# Side-chain changes in a nanobody designed against a peptidyl-prolyl isomerase

A pocket lined with aromatic rings and edged with charged and polar groups poses a chemical problem: a binder must cover the nonpolar surface without stranding polar atoms away from water. The site considered here belonged to a peptidyl-prolyl cis-trans isomerase from the Patescibacteria group, and the binder was a nanobody (VHH). Every structure and binding effect described below was predicted by computation, and none was measured.

Target sequence: MPTVTDLQITDEIIGTGAAAVAGDKVTVQYVGSLTDGTVFDASASHSADGFTFNLGKGEVIQGWDQGVAGMKEGGKRRLVIPASLAYGDRAVGNVIPANSTLIFEVELVKVQK

Starting nanobody: QVQLVESGGGLVQPGGSLRLSCVDSRSISGYFLMNWYRQAPGKERELVAALFSIGITSYADSVKGRFTISRDNAKNTVYLQMRDLKPEDTAVYYCNLEDLLRYRPSPWGQGTQVTVSS

Here is the predicted structure of the unmutated complex.
């Protein structure tokens, strides 16, 4: 895969529910992988209820704050996140190399105001 | 107060085995990455083993095939099983837990001393 420099967003399913905006509390299901297909994280490994965070507050990597904004409940996105919006030049646990592009499949389960 | 408590260290002869434990009063299932580090006197703390919540493990080259990281979520415990210990494994061993998406690292504990000497 060529070097990715910008966040790439592909809507796989457009949701029919509430739109997520900065300030909302959101719950997502996700799978995170490297460009070679190695899965390094998944919400199911933590909780069947998904992963909940406050959108737009810097609580998560920047690519998520940018990529989840504007999703509607029930929607699903593929996010291709350059290292600058993720872990930068930090290698993580000798599994995620420095300067890695991350790919997330994200489903928005719930939006709370 | 959050407290990581490492235990299981001790004095062992070369070729021996030890199992280290790391207990956290909070649930470890909320962390994406569980690590063991070690620090010998006068040296920098180095990553020894990592376990991702999805089950991926990685090890420093110096310990591959000899050390195994694992966890028991019901006991809120992370383990480091050490086999075929060598004098160069002598160090204070620390566990550390990370939340990669939320940036919520845990503080360091006191560690547990492993001494390998003939």
């Amino acid at each position: 895969m060529p070097t990715v420099t910008d966040l790439q967003i592909t809507d796989e399913i457009i949701g029919t529910g509430a739109a997520a905006v900065a300030g909302d509390k959101v719950t997502v299901q996700y799978v995170g992988s490297l460009t070679d297909g190695t899965v390094f994280d998944a919400s199911a490994s933590h909780s069947a209820d998904g992963f909940t965070f406050n959108l737009g507050k810097g609580e998560v990597i920047q690519g998520w704050d940018q990529g989840v904004a504007g999703m509607k409940e029930g929607g699903k996105r593929r996010l291709v996140i350059p290292a600058s919006l993720a872990y930068g030049d930090r290698a993580v646990g000798n599994v995620i190399p420095a300067n890695s592009t991350l790919i997330f499949e994200v489903e928005l389960v719930k939006v709370q105001k | 107060q959050v407290q990581l408590v490492e235990s299981g260290g001790g004095l062992v002869q070369p070729g021996g085995s030890l199992r280290l434990s790391c207990v956290d009063s909070r649930s470890i299932s909320g962390y994406f990455l569980m690590n063991w580090y070690r620090q010998a006197p006068g040296k920098e703390r180095e990553l020894v083993a990592a376990l991702f919540s999805i089950g991926i493990t990685s090890y420093a080259d110096s310990v591959k095939g000899r050390f195994t990281i694992s966890r028991d979520n019901a006991k809120n415990t992370v383990y480091l099983q050490m086999r075929d210990l060598k004098p160069e494994d002598t160090a204070v061993y620390y566990c550390n837990l990370e939340d990669l998406l939320r940036y919520r690292p845990s503080p360091w504990g006191q560690g547990t001393q492993v001494t390998v000497s003939s």

Residues are numbered sequentially along each chain, without an antibody numbering scheme. All changes were made in the binder, and each round was built on and compared with the best design up to that point, called the working design.

## Round 1: I56→L + L101→I

Binder I56, in CDR2, touched target V95, while L101, in CDR3, sat among target Y30, F51, I61, W64 and F104. The modelled interaction got stronger, and both changes entered the working design. I101 kept the aromatic contacts, added target V60 and formed a backbone hydrogen bond with target I61, whereas L56 only skimmed the surface. Isoleucine's branching may have suited the pocket, although neither change was tested alone.

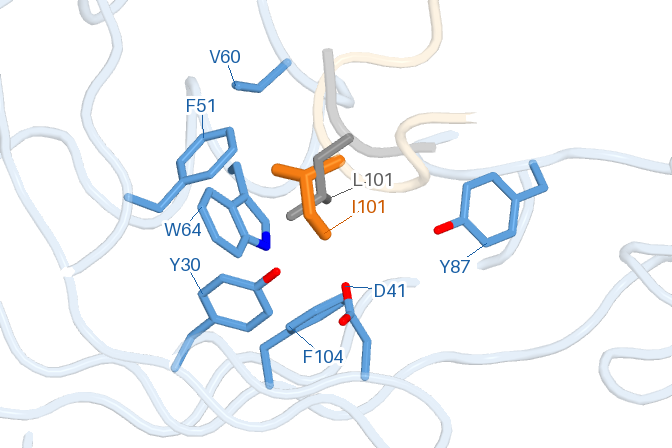
L101→I is shown among target Y30, F51, V60, W64 and F104, with the old side chain gray, the new one orange and target residues blue. Here and below, any dashes link polar atoms that lie close in one sampled model; only those that persist from model to model count as bonds in the text.

## Round 2: F32→H + D99→L + R102→K

In CDR1, binder F32 lay against target Y30, D41, H46 and F51. In CDR3, D99 grazed target F51, while R102 touched that ring, hydrogen-bonded to the target T52 backbone and paired with target E59. The combination was computed to be unfavorable and was dropped. H32 retained only target H46, L99 made no lasting contact, and K102 shifted toward target G58, E59 and V60. Uncovering target F51 was a plausible cost.

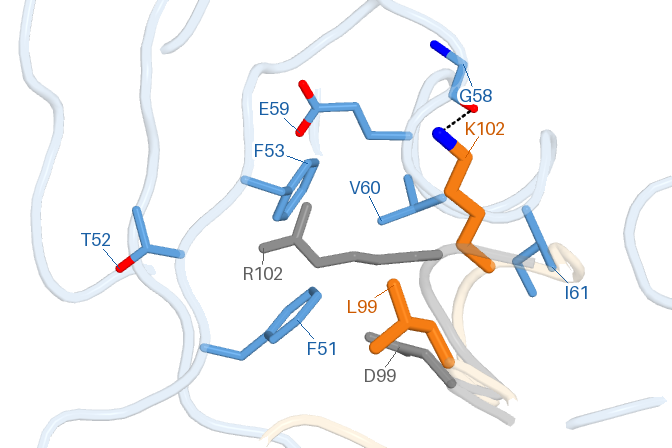
R102→K and D99→L are shown near target F51, T52, G58, E59 and V60.

## Round 3: L56→Q + L100→V

Binder L56 brushed target T38, V39, F40 and V95, and the backbone of L100, in CDR3, hydrogen-bonded to target Y87. The pair was predicted to diminish binding sharply and was discarded. No reliable bound arrangement emerged, so contacts could not explain the result.

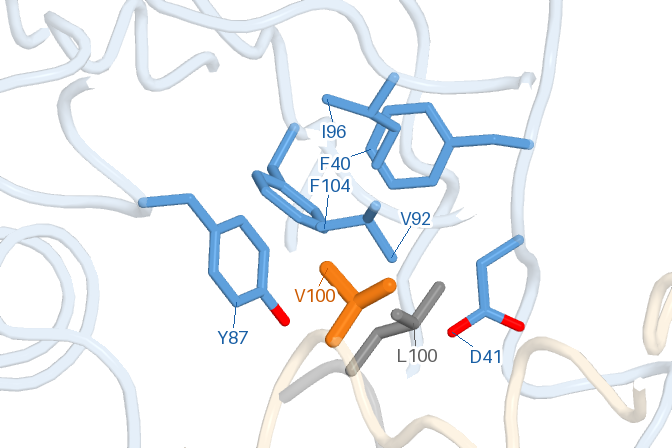
L100→V is shown near target F40, D41, Y87 and V92.

## Round 4: S53→A + L100→S

Binder S53, in CDR2, hydrogen-bonded to target S45 and H46, and L100 made its backbone bond to target Y87. With both replaced, the modelled interaction got weaker, and the working design stayed as it was. A53 lost the hydrogen bonds, S100 kept the backbone bond, and binder F32 traded target H46 and F51 for V92. The smaller side chains may have let the loops settle differently.

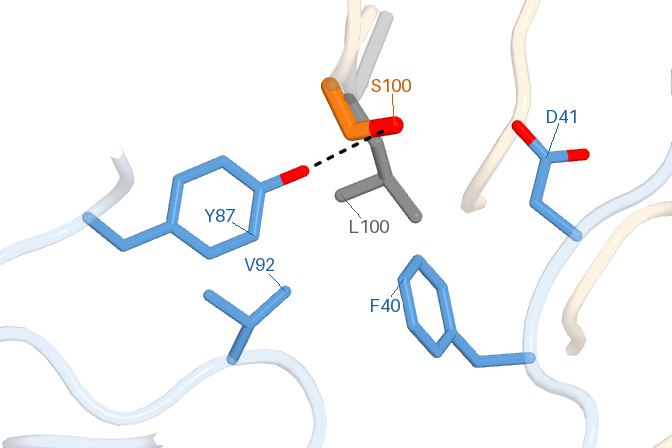
L100→S is shown beside target F40, D41, Y87 and V92.

## Round 5: Y31→H + A50→H

Binder Y31, in CDR1, lightly touched target H46, and A50, in CDR2, rested against target G93. The two histidines were computed to be unfavorable and were not kept. H31 stayed peripheral. H50 hydrogen-bonded to the target G93 backbone, but binder L47, F52 and S58 all lost their contacts with that glycine, suggesting that the ring displaced the target loop.

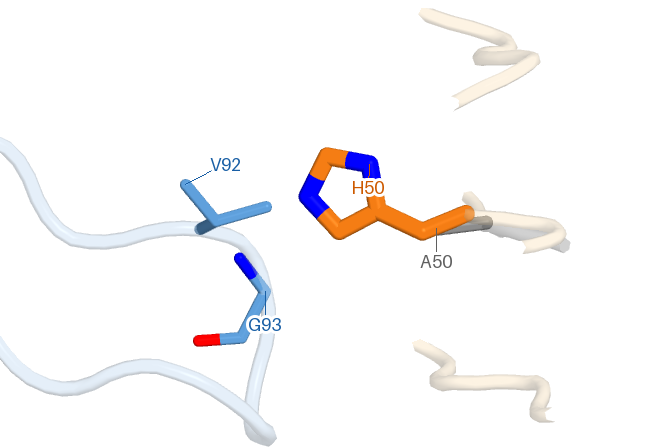
A50→H is shown next to target V92 and G93.

## Round 6: S53→T + Y59→W

Binder S53 bonded to target S45 and H46, while Y59, in CDR2, just reached target N94. Predicted binding was essentially unchanged, and the working design was retained. Threonine preserved the hydroxyl and its hydrogen bonds while resting against target H46, and W59 remained marginal. Largely conserved interactions probably accounted for the similar result.

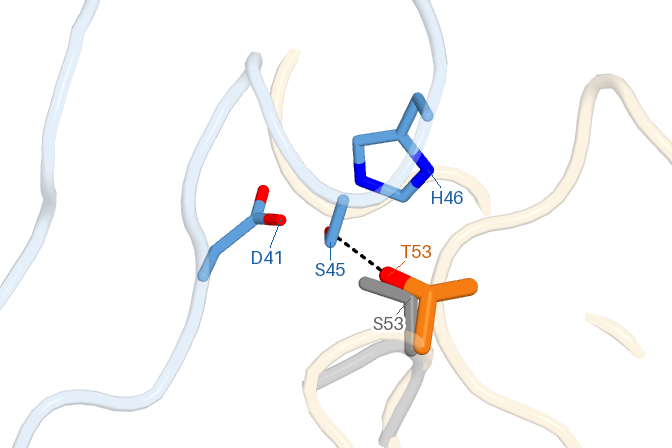
S53→T is shown with target D41, S45 and H46.

## Round 7: F32→R + S53→A

Binder F32 covered target Y30, D41, H46 and F51, and S53 supplied hydrogen bonds to target S45 and H46. Together the changes were predicted to boost binding, and both were carried forward. R32 formed a salt bridge with target D41 and a hydrogen bond with target Y30 while still touching target H46 and F51. These polar interactions may have offset those that A53 gave up; the serine hydroxyl appeared dispensable in this setting.

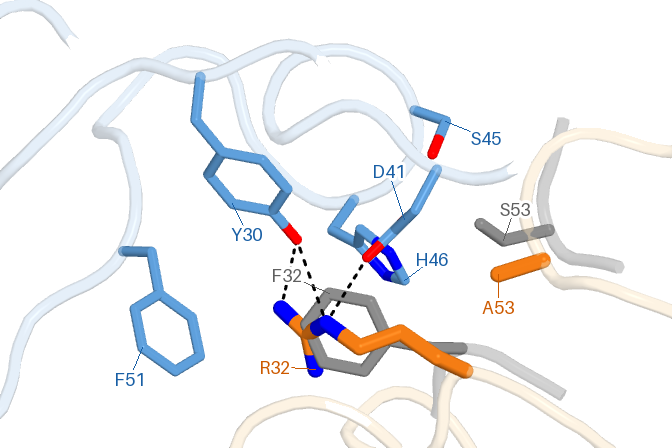
F32→R and S53→A are shown with target Y30, D41, S45, H46 and F51.

## Round 8: I54→V + Y103→K

Binder I54, in CDR2, lay along target V39, F40 and D41. Y103, in CDR3, touched target V60 and I61 and shared a backbone hydrogen bond with target E59. The modelled interaction got stronger, so this became the working design. V54 added contact with target A42, while K103 kept the backbone bond and lay against target E59 and V60. Valine may have fitted more closely, and lysine may have suited the acidic neighbor, though no salt bridge appeared.

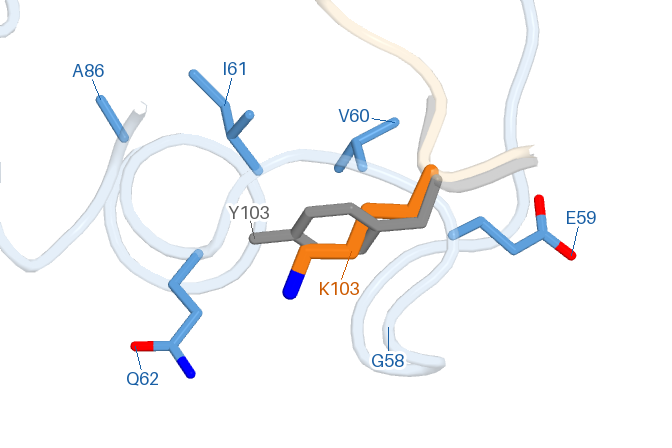
Y103→K is shown beside target E59, V60 and I61.

## Round 9: S58→N + I101→P

Binder S58, in CDR2, hydrogen-bonded to the target G93 backbone, and I101 nestled among target F51, V60, W64 and F104. This pair was computed to be highly unfavorable and was rejected. N58 lost the hydrogen bond, P101 no longer reached target V60 or F104, and binder L100 lost its bond to target Y87. Proline's compact, rigid ring probably underfilled the pocket and altered the adjoining backbone.

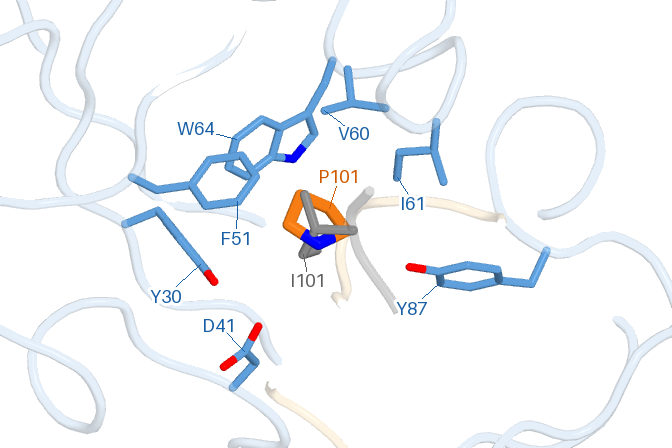
I101→P is shown among target Y30, F51, V60, I61 and W64.

## Round 10: Y31→W + R102→N

Binder Y31 grazed target H46, while R102 touched target F51 and bonded to the target T52 backbone. The changes were predicted to diminish binding and were set aside. W31 gained no firm contact, and N102 stayed against target F51 without the hydrogen bond. A short polar amide may have been a poor cover for that aromatic ring.

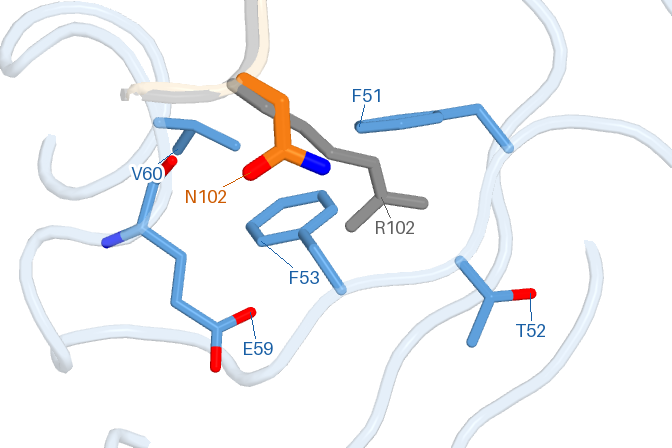
R102→N is shown near target F51, T52 and F53.

## Round 11: Y31→F + V54→D

Binder Y31 sat at the edge of target H46, and V54 contacted target V39 through A42. The modelled interaction got much weaker, and neither change was adopted. F31 remained peripheral, and D54 made only glancing contacts. A carboxylate beside nonpolar residues and the like-charged target D41 was the likelier cause.

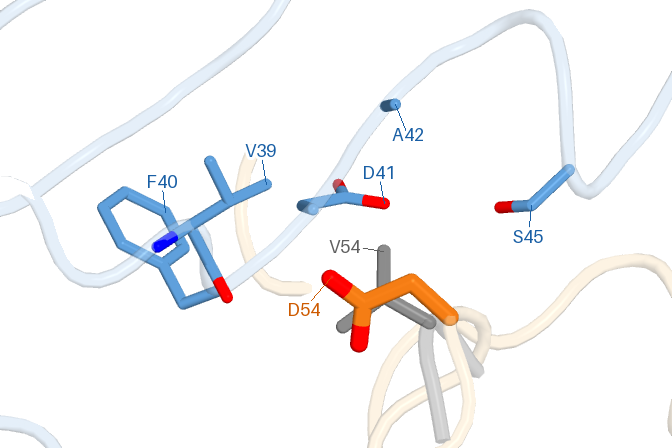
V54→D is shown against target V39, F40, D41 and A42.

## Round 12: L33→W + A50→L

Binder L33, in CDR1, skimmed target V92 and G93, and A50 touched target G93. Enlarging both was predicted to diminish binding greatly, so the working design stood. W33 found no stable contact, L50 moved onto target V92, and binder R32 lost its bonds to target Y30 and D41. As in round 5, bulk beside this loop seemed to disturb contacts elsewhere.

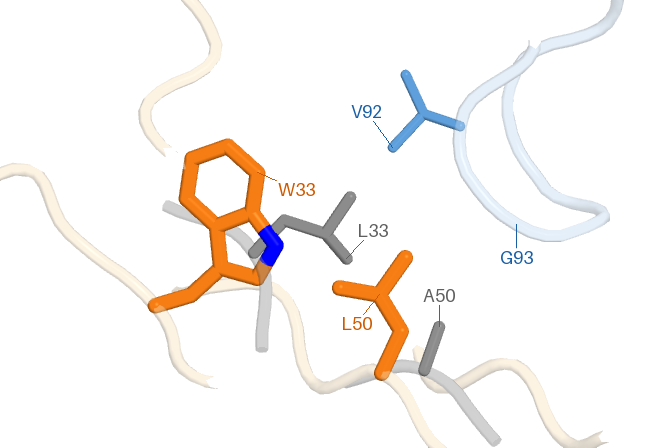
A50→L and L33→W are shown beside target V92 and G93.

## Round 13: V54→Q + R102→Y

Binder V54 rested on target V39 through A42, and R102 engaged target F51 and T52. The result was computed to be very unfavorable and was not retained. Q54 hydrogen-bonded to the target V39 backbone but lost target A42, while Y102 preserved the arginine's contacts. That pointed tentatively to glutamine being too long or too polar for its patch.

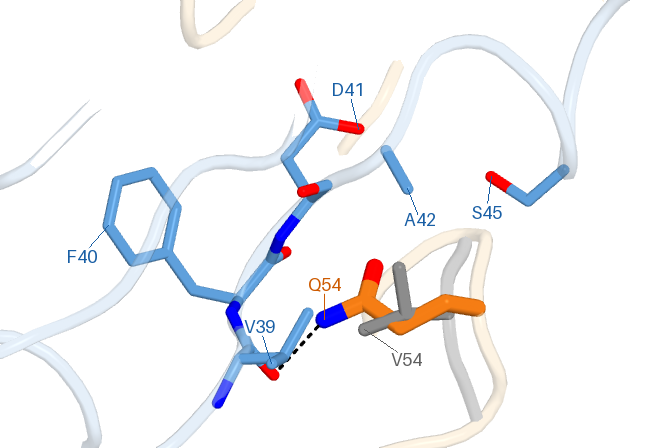
V54→Q is shown against target V39, F40, D41 and A42.

## Round 14: G30→E + R32→G + R102→L

Binder G30, in CDR1, had no lasting contact. R32 bonded to target Y30 and D41 and touched target H46 and F51, while R102 met target F51 and T52. The modelled interaction got much stronger, and all three changes were kept. E30 and G32 only brushed the target, and L102 touched target F51 without a hydrogen bond. Meanwhile, binder L33, L100 and I101 gained contacts with target G93, D41 and Y30, respectively. Removing the arginines may have eased the cost of burying charge and let CDR3 seat more closely, but no single change could be credited.

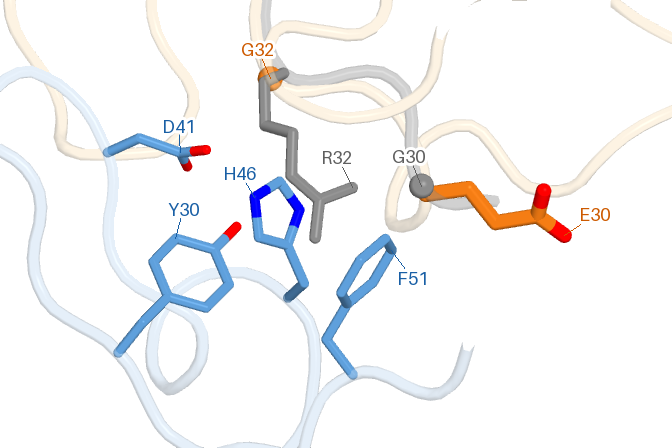
R32→G and G30→E are shown near target Y30, D41, H46 and F51.

## Round 15: L100→F + I101→Y

Binder L100 touched target D41 and bonded through its backbone to target Y87, while I101 contacted target Y30, F51, V60, W64 and F104. The aromatic pair was predicted to diminish binding severely and was dropped. F100 spread onto target F40, V92 and I96, and Y101 hydrogen-bonded to target Y30 but lost target F104. Despite the added contacts, the rings may have been too bulky to seat well.

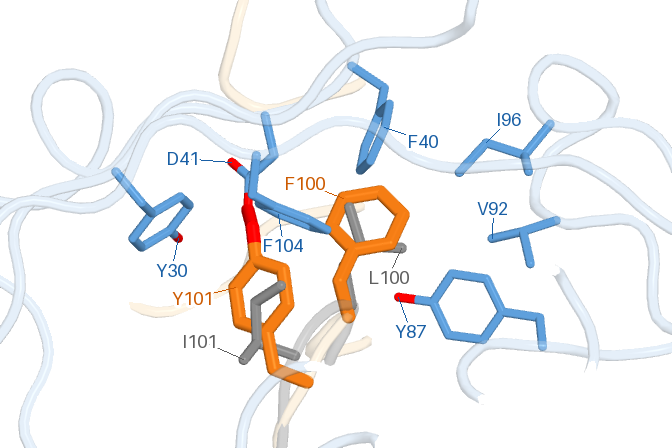
I101→Y and L100→F are shown among target Y30, F40, D41, Y87, V92, I96 and F104.

## Round 16: I101→Y + L102→K

Binder I101 occupied the aromatic pocket, and L102 lay against target F51. Here the modelled interaction got far weaker, leaving the working design in place. Y101 again bonded to target Y30 but lost target V60 and F104, while K102 still touched target F51. Recurrence with a different partner change made tyrosine suspect, although the lysine could also have contributed.

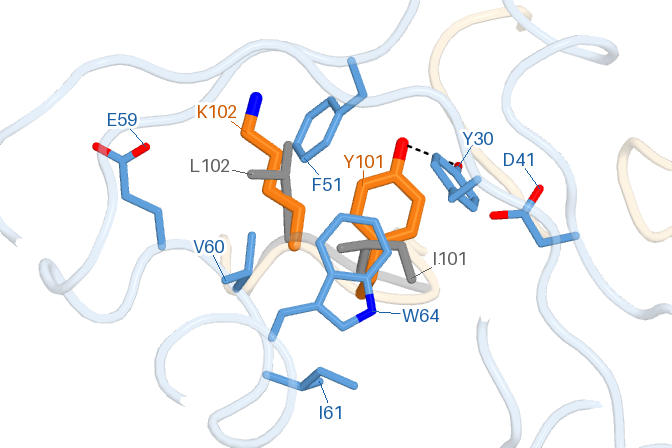
I101→Y and L102→K are shown with target Y30, F51, V60, I61 and W64.

## Round 17: S29→D + F52→Y + L102→A

In CDR1, the backbone of binder S29 bonded to target H46. F52, in CDR2, touched target F40, G93 and V95, and L102 covered target F51. The set was computed to be unfavorable and was discarded. D29 kept its bond, and Y52 gained hydrogen bonds to the target V92 and V95 backbone but left target F40 and G93. A102 scarcely reached target F51. Lost nonpolar contact probably outweighed the new bonds.

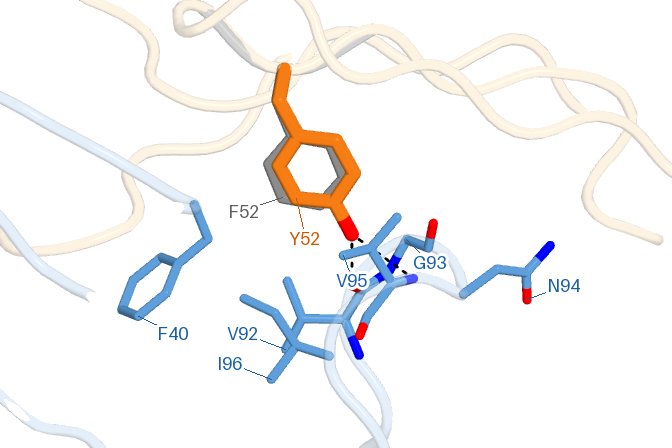
F52→Y is shown with target F40, V92, G93, V95 and I96.

## Round 18: V54→L + L102→R

Binder V54 contacted target V39, F40 and D41, and L102 touched target F51. These changes were predicted to diminish binding substantially and were not kept. L54 extended to target S45, and R102 regained the hydrogen bond to the target T52 backbone. No lost contact explained the result, though crowding at binder position 54 or the restored charge could have contributed.

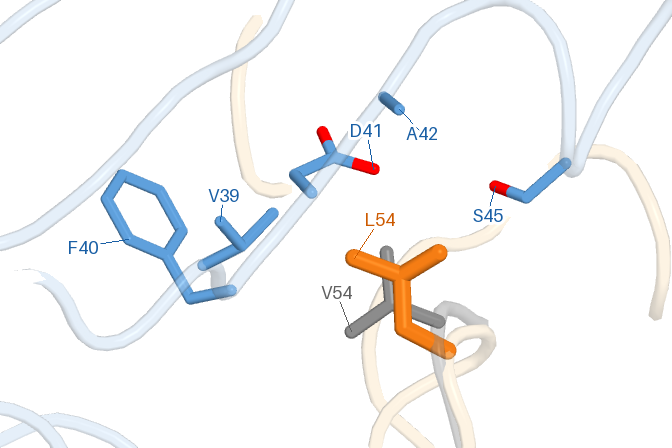
V54→L is shown beside target V39, F40, D41, A42 and S45.

## The final design

The best design overall came from round 14 and carried G30→E + F32→G + S53→A + I54→V + I56→L + L101→I + R102→L + Y103→K. Its interface was predicted with confidence, and its modelled interaction was much stronger than that of the starting nanobody.

Final nanobody: QVQLVESGGGLVQPGGSLRLSCVDSRSISEYGLMNWYRQAPGKERELVAALFAVGLTSYADSVKGRFTISRDNAKNTVYLQMRDLKPEDTAVYYCNLEDLILKRPSPWGQGTQVTVSS

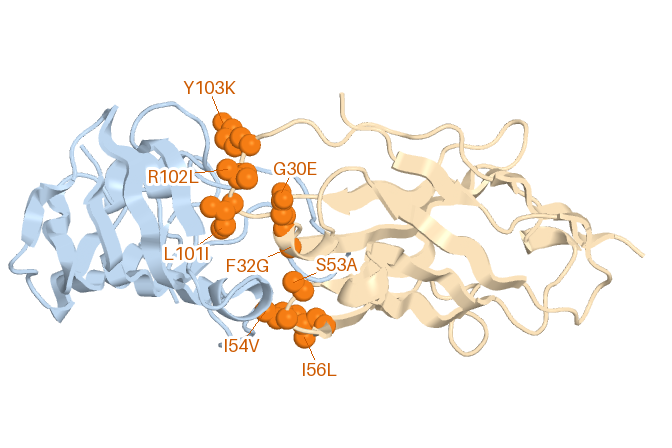
The whole final complex is shown with the target pale blue, the binder pale orange and side chains that differ from the start as orange spheres.

## What the predictions favored at this site

Because changes came in groups, these preferences remain inferences. At the center, the predictions favored medium-sized aliphatic side chains in CDR3: binder I101 in the pocket of target Y30, F51, V60, W64 and F104, flanked by L100 against target D41 and L102 against target F51. Binder backbone hydrogen bonds from L100, I101 and K103 to target Y87, I61 and E59, respectively, held this loop, along with a salt bridge between binder E98 and target R90.

Around that center, they favored a compact valine at binder position 54 against target V39 to D41, phenylalanine at 52 against target F40 and V95, and a small residue at 50 beside target G93, which binder L33 and L47 also touched. In CDR1, binder S29 kept its backbone bond to target H46, and position 32 needed no side chain in the final context.

The predictions argued against proline or tyrosine at binder position 101, smaller or aromatic replacements at 100, polar or longer residues at 54, and added bulk near target V92 and G93. Extra hydrogen bonds repeatedly failed to compensate when the nonpolar fit was disturbed.